# Designing a nanobody against the transcription elongation factor GreAB

The target was the transcription elongation factor GreAB from an Elusimicrobiota bacterium, or possibly one domain of it.

Target sequence: MDKIPCFTRLNAERISKYLFSNDTIDSRDRNNWQVLGEKVRKGKIVDSRKIRPDVVTMNSRVQLKDLDTNKEILINLVFPDDASIEQGKLSVLSPMGTAILGYSQGDAIKWEDPYRIRRIRLIKIHYQPEAAGDYTF

Starting nanobody, numbered sequentially along the chain: QVQLQESGGGLVEAGGSLRLSCLGSGLLYKEQTMGWFRQAPGKEREFVASIMSHIHIMNYADSVKGRFTISRDNAKNTVYLQMSSLKPEDTAVYYCAGHNSQMFQVWGQGTQVTVSS

Co-folded model of the target and the binder:
Amino acid sequence: MDKIPCFTRLNAERISKYLFSNDTIDSRDRNNWQVLGEKVRKGKIVDSRKIRPDVVTMNSRVQLKDLDTNKEILINLVFPDDASIEQGKLSVLSPMGTAILGYSQGDAIKWEDPYRIRRIRLIKIHYQPEAAGDYTF
Amino acid sequence: QVQLQESGGGLVEAGGSLRLSCLGSGLLYKEQTMGWFRQAPGKEREFVASIMSHIHIMNYADSVKGRFTISRDNAKNTVYLQMSSLKPEDTAVYYCAGHNSQMFQVWGQGTQVTVSS
């Protein structure tokens, strides 16, 4: 995705601290870690009270459509410690979580996994903490 | 190849101040996040502070907030840690850290900070 992602300052701070202070050796996570770090490094940072309500932020609930299969999924984008497949809580360090953070409703997002390019569309943000007046995430 | 070289450690009385410096070479870009870890005898290495200066993001461990300040001189490729109101529990070897192009952590040699009561 060539669009410049947008982050709240609080999300960028928490992500940057998490990525810098962790010493993971799991190769499956290292590529996503690098991609997420680059997104924050190159991203536009705004105050939580000024972020547009159509931007995916941490703890947003997001409806996605896989553009290859047309299958739709609904997830909450969370920090890794809160991740739960059973509850639809997708880690920001997952390939999909890393790809969608900071982009907007209506965007088509692509990323490469080891074997193919994946493509999804951000259909709808059902909940964004900042739009609901919650500036603590 | 990324190389980090710390300096500025020493012995200081409680309540005193020290300024650590970290000179980086072989870094790929000036916006790279850099920071400091410390390790006291018998303890796990812990995060102290980090900086990504071009977007004004600084992070601190709770134990040092309000007492330590991280800054960076991009022209000199040098990161600083200003330590104030030092306590005996701040005694540790302080390591400058960053990441190489493969996202492995890289460390300096460490500089000893000893805070006497």

All structures and binding effects here were predicted by computation, and none was measured in an experiment.

## 1. H99R+S101D

Versus the starting design, our first reference, H99R+S101D was predicted to bind better. Both changes lay in the binder's CDR3. His99 had rested against the target's Phe20, whereas Arg99 formed hydrogen bonds to the target backbone at Leu19, Phe20 and Asn22, where a helix gives way to a loop. Ser101 had only grazed the target's Gln34, while Asp101 hydrogen-bonded to it through its own backbone.

Arginine is long and rich in hydrogen-bond donors, which plausibly suited the carbonyl groups exposed at a helix end. Because the changes came together, however, neither could be credited alone. Both were carried forward into the new reference.

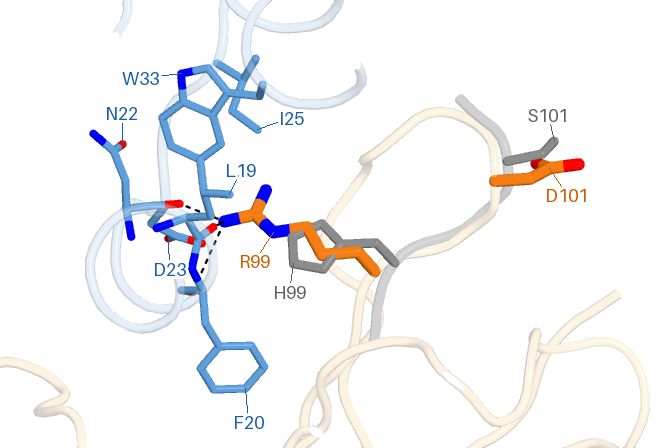
H99R+S101D near the target's Leu19, Phe20, Asn22 and Asp23, with old side chains in gray, new ones in orange and target residues in blue. The close-ups each come from a single predicted structure, whose polar contacts are dashed; the discussion ignores those that don't recur across predictions.

## 2. Q105K

Predicted binding strength for Q105K seemed about level with the reference. Gln105, in CDR3, had hydrogen-bonded to the backbone of the target's Phe20. Lysine kept that bond and added a salt bridge to the target's loop residue Asp23.

An extra charge pair need not bring a net gain. Charged groups give up favorable interactions with water when they pair, and that cost may have canceled the benefit here. Gln105 was retained.

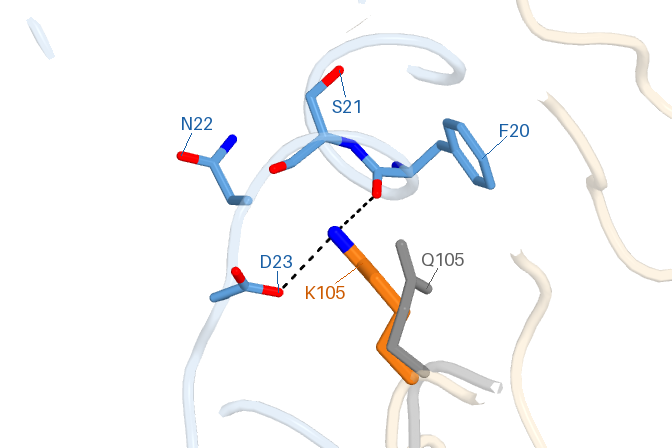
Q105K beside the target's Phe20, Ser21, Asn22 and Asp23.

## 3. N59E

Modelled binding after N59E was much weaker. Asn59, in CDR2, had lain against the target's Glu13 and Lys17, a helical turn apart, and hydrogen-bonded to the backbone of Glu13. With glutamate, the prediction gave no reliable placement for the binder, so no new contacts could be read.

Asparagine's amide can donate a hydrogen bond to a backbone carbonyl, which a charged carboxylate cannot. Losing that ability, while bringing a negative charge close to Glu13, may have outweighed any attraction to Lys17. The change was dropped.

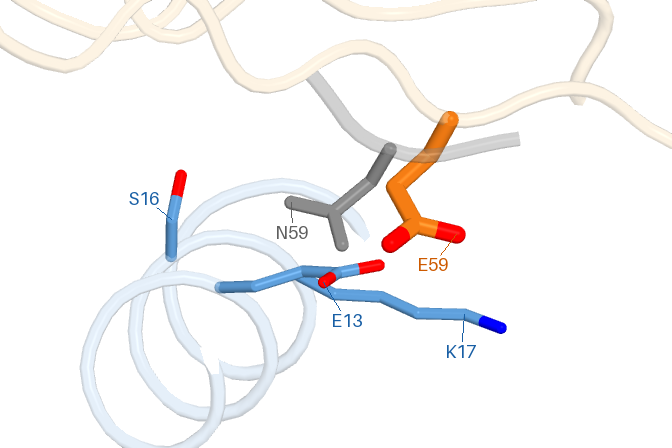
N59E with the target's Glu13, Ser16 and Lys17.

## 4. N59R

The N59R mutant's predicted affinity for the target decreased sharply. This put a positive charge where Asn59 had met the target's Glu13 and Lys17, and again no dependable complex emerged.

Arginine can donate hydrogen bonds, so a missing donor could not explain both mutants. Both replacements were longer than asparagine, and each shared its charge with one of the neighboring target residues. The simplest inference was that this spot suited a short, neutral, polar side chain. Asn59 stayed.

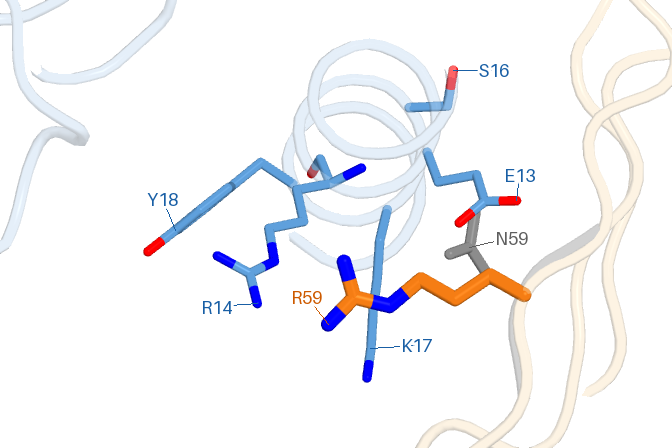
N59R laid onto the reference's pose, near the target's Glu13, Arg14, Ser16, Lys17 and Tyr18.

## 5. S50R

In predicted binding, the S50R mutant was severely impaired. Ser50, in CDR2, had touched the target's Phe20, a residue also surrounded by the binder's Thr33 in CDR1 and the framework residues Phe37 and Phe47. With arginine, the binder's position on the target became uncertain.

A long, charged side chain was probably hard to accommodate in this largely nonpolar pocket, and the target's nearby Lys17 carried the same charge. The reference kept serine.

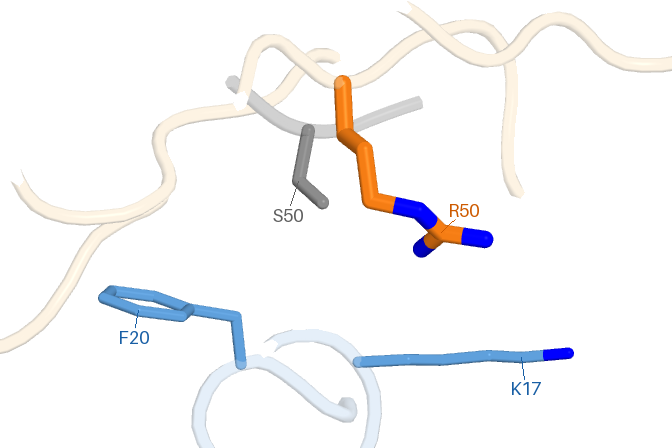
S50R next to the target's Lys17 and Phe20.

## 6. S50T

Versus the reference, S50T was predicted to bind far worse. Threonine still touched the target's Phe20, just as serine had, so the contacts did not explain the loss.

Threonine keeps serine's hydroxyl and adds only a methyl group, but that group creates a branch right beside the backbone, where it is difficult to move aside. The pocket may have had little room for it. Even this conservative change was discarded.

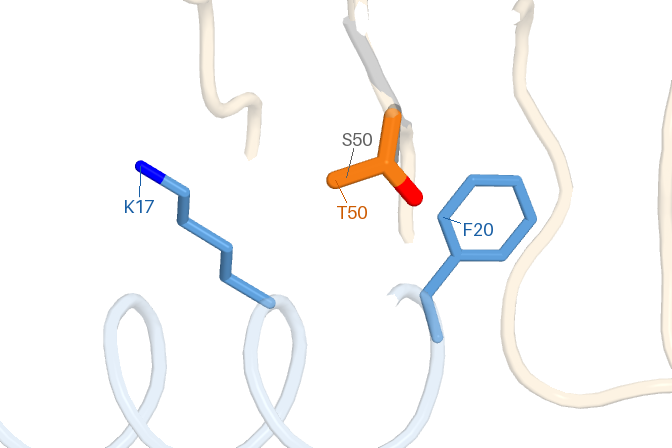
S50T with the target's Lys17 and Phe20.

## 7. I57K

Computed binding strength for I57K seemed far lower than for the reference. Ile57, in CDR2, had sat against Ala12 and Glu13 on the target helix that also carries Phe20. The lysine mutant yielded no trustworthy binding arrangement.

Glu13 might have looked like a partner for lysine, but a glutamate also has a nonpolar stem, and alanine offers only a methyl group. The binder probably needed a hydrophobic side chain to cover this surface. The reference was unchanged.

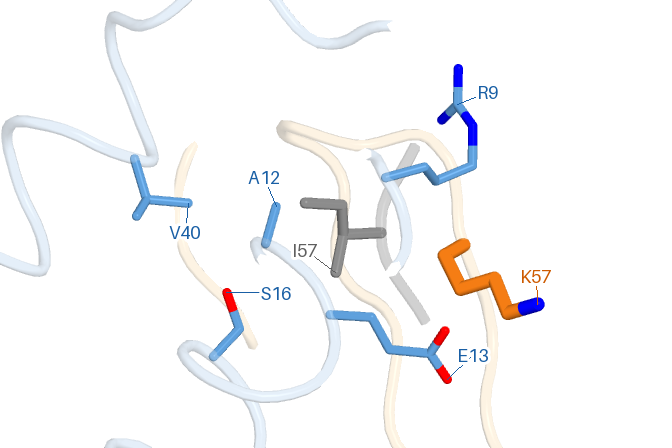
I57K among the target's Arg9, Ala12, Glu13, Ser16 and Val40.

## 8. E31S+G35P

Predicted binding after E31S+G35P was much weaker. Both changes lay in CDR1. In the reference model, Glu31 made only glancing contact with the target's Arg41, as did Gly35 with the target's Phe20. The double mutant could not be placed with confidence.

Serine removed a negative charge near Arg41. Proline restricts the backbone and lacks an amide hydrogen, so replacing glycine with it could have distorted the binder beside the Phe20 pocket. Either or both might have been responsible, and neither was kept.

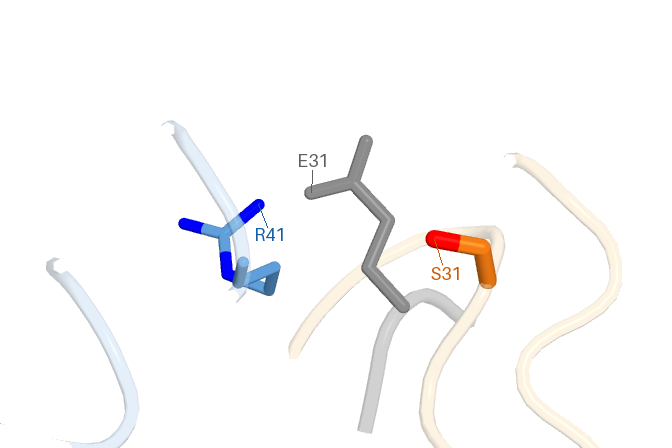
The E31S change of the double mutant, with the target's Arg41.

## 9. M103Y

The M103Y mutant's predicted affinity for the target increased. Met103, in CDR3, had lain across Arg30, Trp33 and Gln34 on another target helix, and tyrosine engaged the same residues. Elsewhere, the binder's Arg99 lost its hydrogen bond to the backbone of the target's Phe20.

The gain therefore probably came from a better fit to existing partners. A broad, rigid aromatic ring can sit well against tryptophan and the stems of arginine and glutamine, and it has less flexibility to lose on binding than methionine. M103Y joined H99R+S101D in the reference.

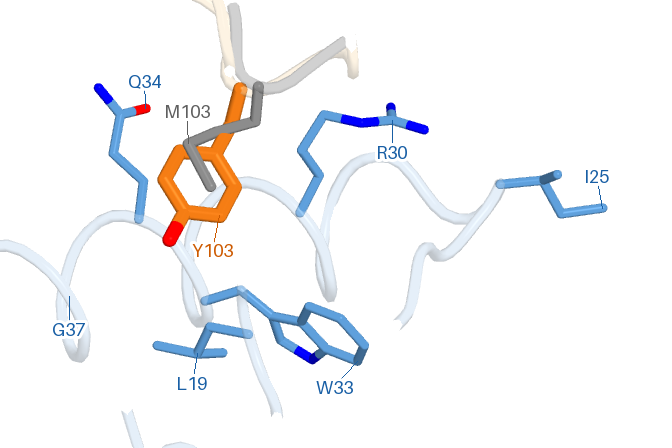
M103Y near the target's Arg30, Trp33, Gln34 and Gly37.

## 10. M52D

In modelled binding, the M52D mutant was impaired. Met52, in CDR2, had rested against the target's Arg41. Aspartate still touched that residue but formed no salt bridge with it. Meanwhile, the binder's Glu31 lost both the close contact and the salt bridge it had with Arg41 in this reference, and the binder's Ile55 parted from the target's Ile45.

Methionine probably suited the nonpolar stem of Arg41, while a second acid may have disturbed the existing charge pair without replacing it. Met52 was retained.

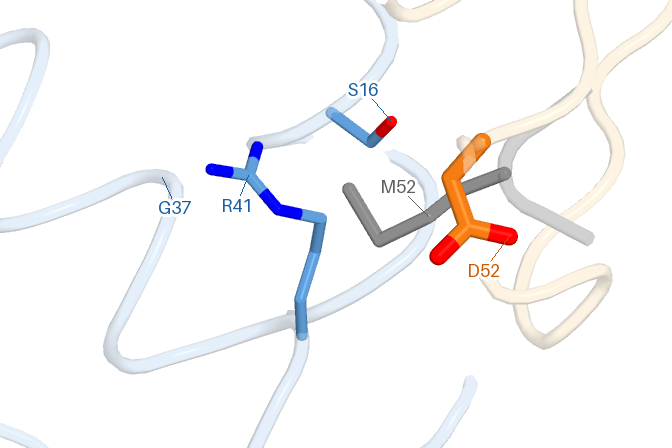
M52D with the target's Ser16, Gly37 and Arg41.

## 11. S50L

Versus the reference, S50L was predicted to bind worse. Leucine kept serine's contact with the target's Phe20 and also reached the target's Lys17. However, the backbone hydrogen bond from the binder's Asp101 to the target's Gln34 disappeared, suggesting that the added bulk had shifted the binder.

Leucine cost less than arginine or threonine had, although against a different reference, so size alone did not set the penalty. Its lack of both a charge and a branch beside the backbone may have softened the loss. Serine, smaller than all three, remained in place.

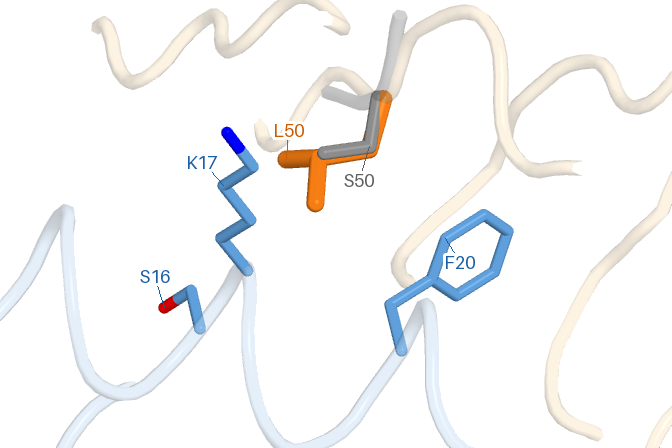
S50L beside the target's Ser16, Lys17 and Phe20.

## 12. E31P

Predicted binding strength for E31P seemed far lower than for the reference. Glu31 had lain against the target's Arg41 and formed a salt bridge with it, whereas proline had no consistent contact with the target. The binder's neighboring Gln32 now touched Arg41, and its Phe104 lost contact with the target's Arg30.

As in E31S+G35P, the acid was removed and a proline entered CDR1. Lost charge pairing and an altered backbone were both plausible causes, and these mutants could not separate them. Glu31 stayed.

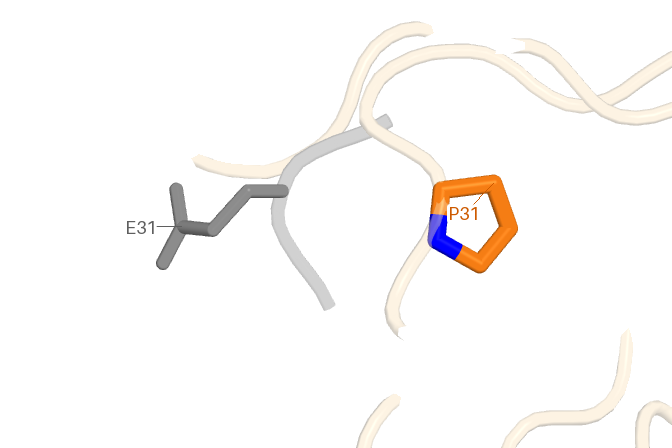
E31P with the old binder laid onto the new pose, and no target residue close enough to be drawn.

## 13. I57L

Computed binding after I57L was stronger. Leucine covered the target's Ala12 and Glu13, as isoleucine had. Across the interface, the binder's Gln105 gained close contact with the target's Phe20.

Leucine and isoleucine are hydrophobic isomers that differ in where they branch. Moving the branch outward may have let the binder settle more snugly against the helix. Together with I57K, this suggested that the position needed nonpolar character and was also sensitive to shape. I57L was carried into the reference.

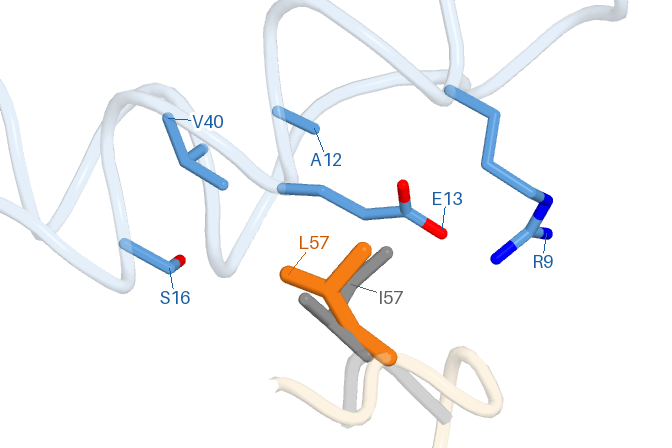
I57L among the target's Arg9, Ala12, Glu13, Ser16 and Val40.

## 14. Q102G

The Q102G mutant's predicted affinity for the target decreased. Gln102, in CDR3, had only brushed the target's Arg30 and Gln34, and glycine made just a faint contact with the target's Trp33. The binder's Gln105 also lost its close contact with the target's Phe20.

So little direct contact was at stake that the effect may have been indirect. Glycine frees the backbone and could have loosened the loop that presents Tyr103 and Gln105. Gln102 was kept.

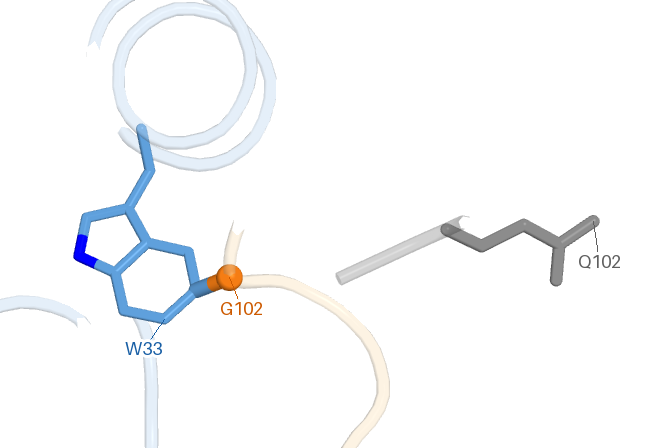
Q102G with the old binder laid onto the new pose, near the target's Trp33.

## 15. T33I

In predicted binding, the T33I mutant was severely impaired. Isoleucine touched the target's Phe20, as Thr33 in CDR1 had, and the binder gained contacts from Ala97 to Phe20 and from Tyr103 to the target's Arg30. But the binder's Ile55 and Tyr60 lost their backbone hydrogen bonds to the target's Arg9 and Lys17, respectively, and its Gln105 no longer lay snugly against Phe20.

A larger side chain in this pocket may have displaced the target helix bearing Arg9, Lys17 and Phe20, although the missing hydroxyl could also have mattered. The change was dropped.

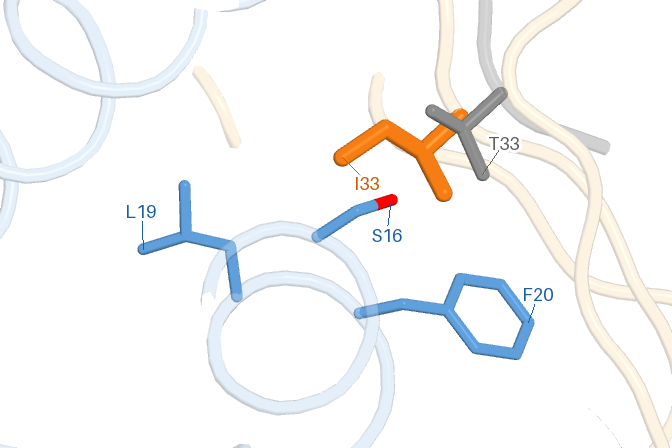
T33I with the target's Ser16, Leu19 and Phe20.

## The final design

The best design overall was the mutant from section 13, carrying I57L+H99R+S101D+M103Y. It was predicted to bind far better than the starting nanobody, and its interface was modelled with confidence.

Final sequence: QVQLQESGGGLVEAGGSLRLSCLGSGLLYKEQTMGWFRQAPGKEREFVASIMSHIHLMNYADSVKGRFTISRDNAKNTVYLQMSSLKPEDTAVYYCAGRNDQYFQVWGQGTQVTVSS

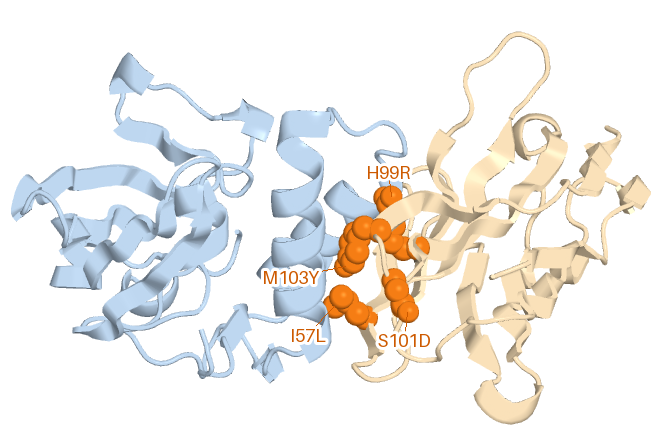
The whole final complex, with the target in pale blue, the binder in pale orange and side chains that differ from the start as orange spheres.

## What this target wants from a binder

The predictions favored a close-fitting pocket around the target's Phe20, built from the binder's Thr33, Phe37, Phe47, Ser50 and Gln105. Positions 33 and 50 did best with their original small, hydroxyl-bearing side chains. Along the same target helix, the models preferred a hydrophobic leucine at binder position 57 and a short, neutral asparagine at 59, alongside backbone hydrogen bonds from the binder's Ile55, His56 and Tyr60.

In CDR3, the predictions favored an aromatic tyrosine at 103 against the target's Trp33 and Gln34. They also favored Arg99, reaching the target backbone at Leu19 and Asn22, together with Asp101, a pair tested only jointly. At position 105, glutamine and lysine served about equally. The target's Arg41 was best met by the binder's acidic Glu31 and nonpolar Met52, with His54 bonding to its backbone.

The predictions argued against added bulk at binder positions 33 and 50, proline in CDR1 and glycine at 102. They also disfavored the charges tried at 50, 52, 57 and 59, even with an opposite charge nearby on the target. Overall, they favored preserving the backbone hydrogen bonds and refining the shape of side chains already in contact.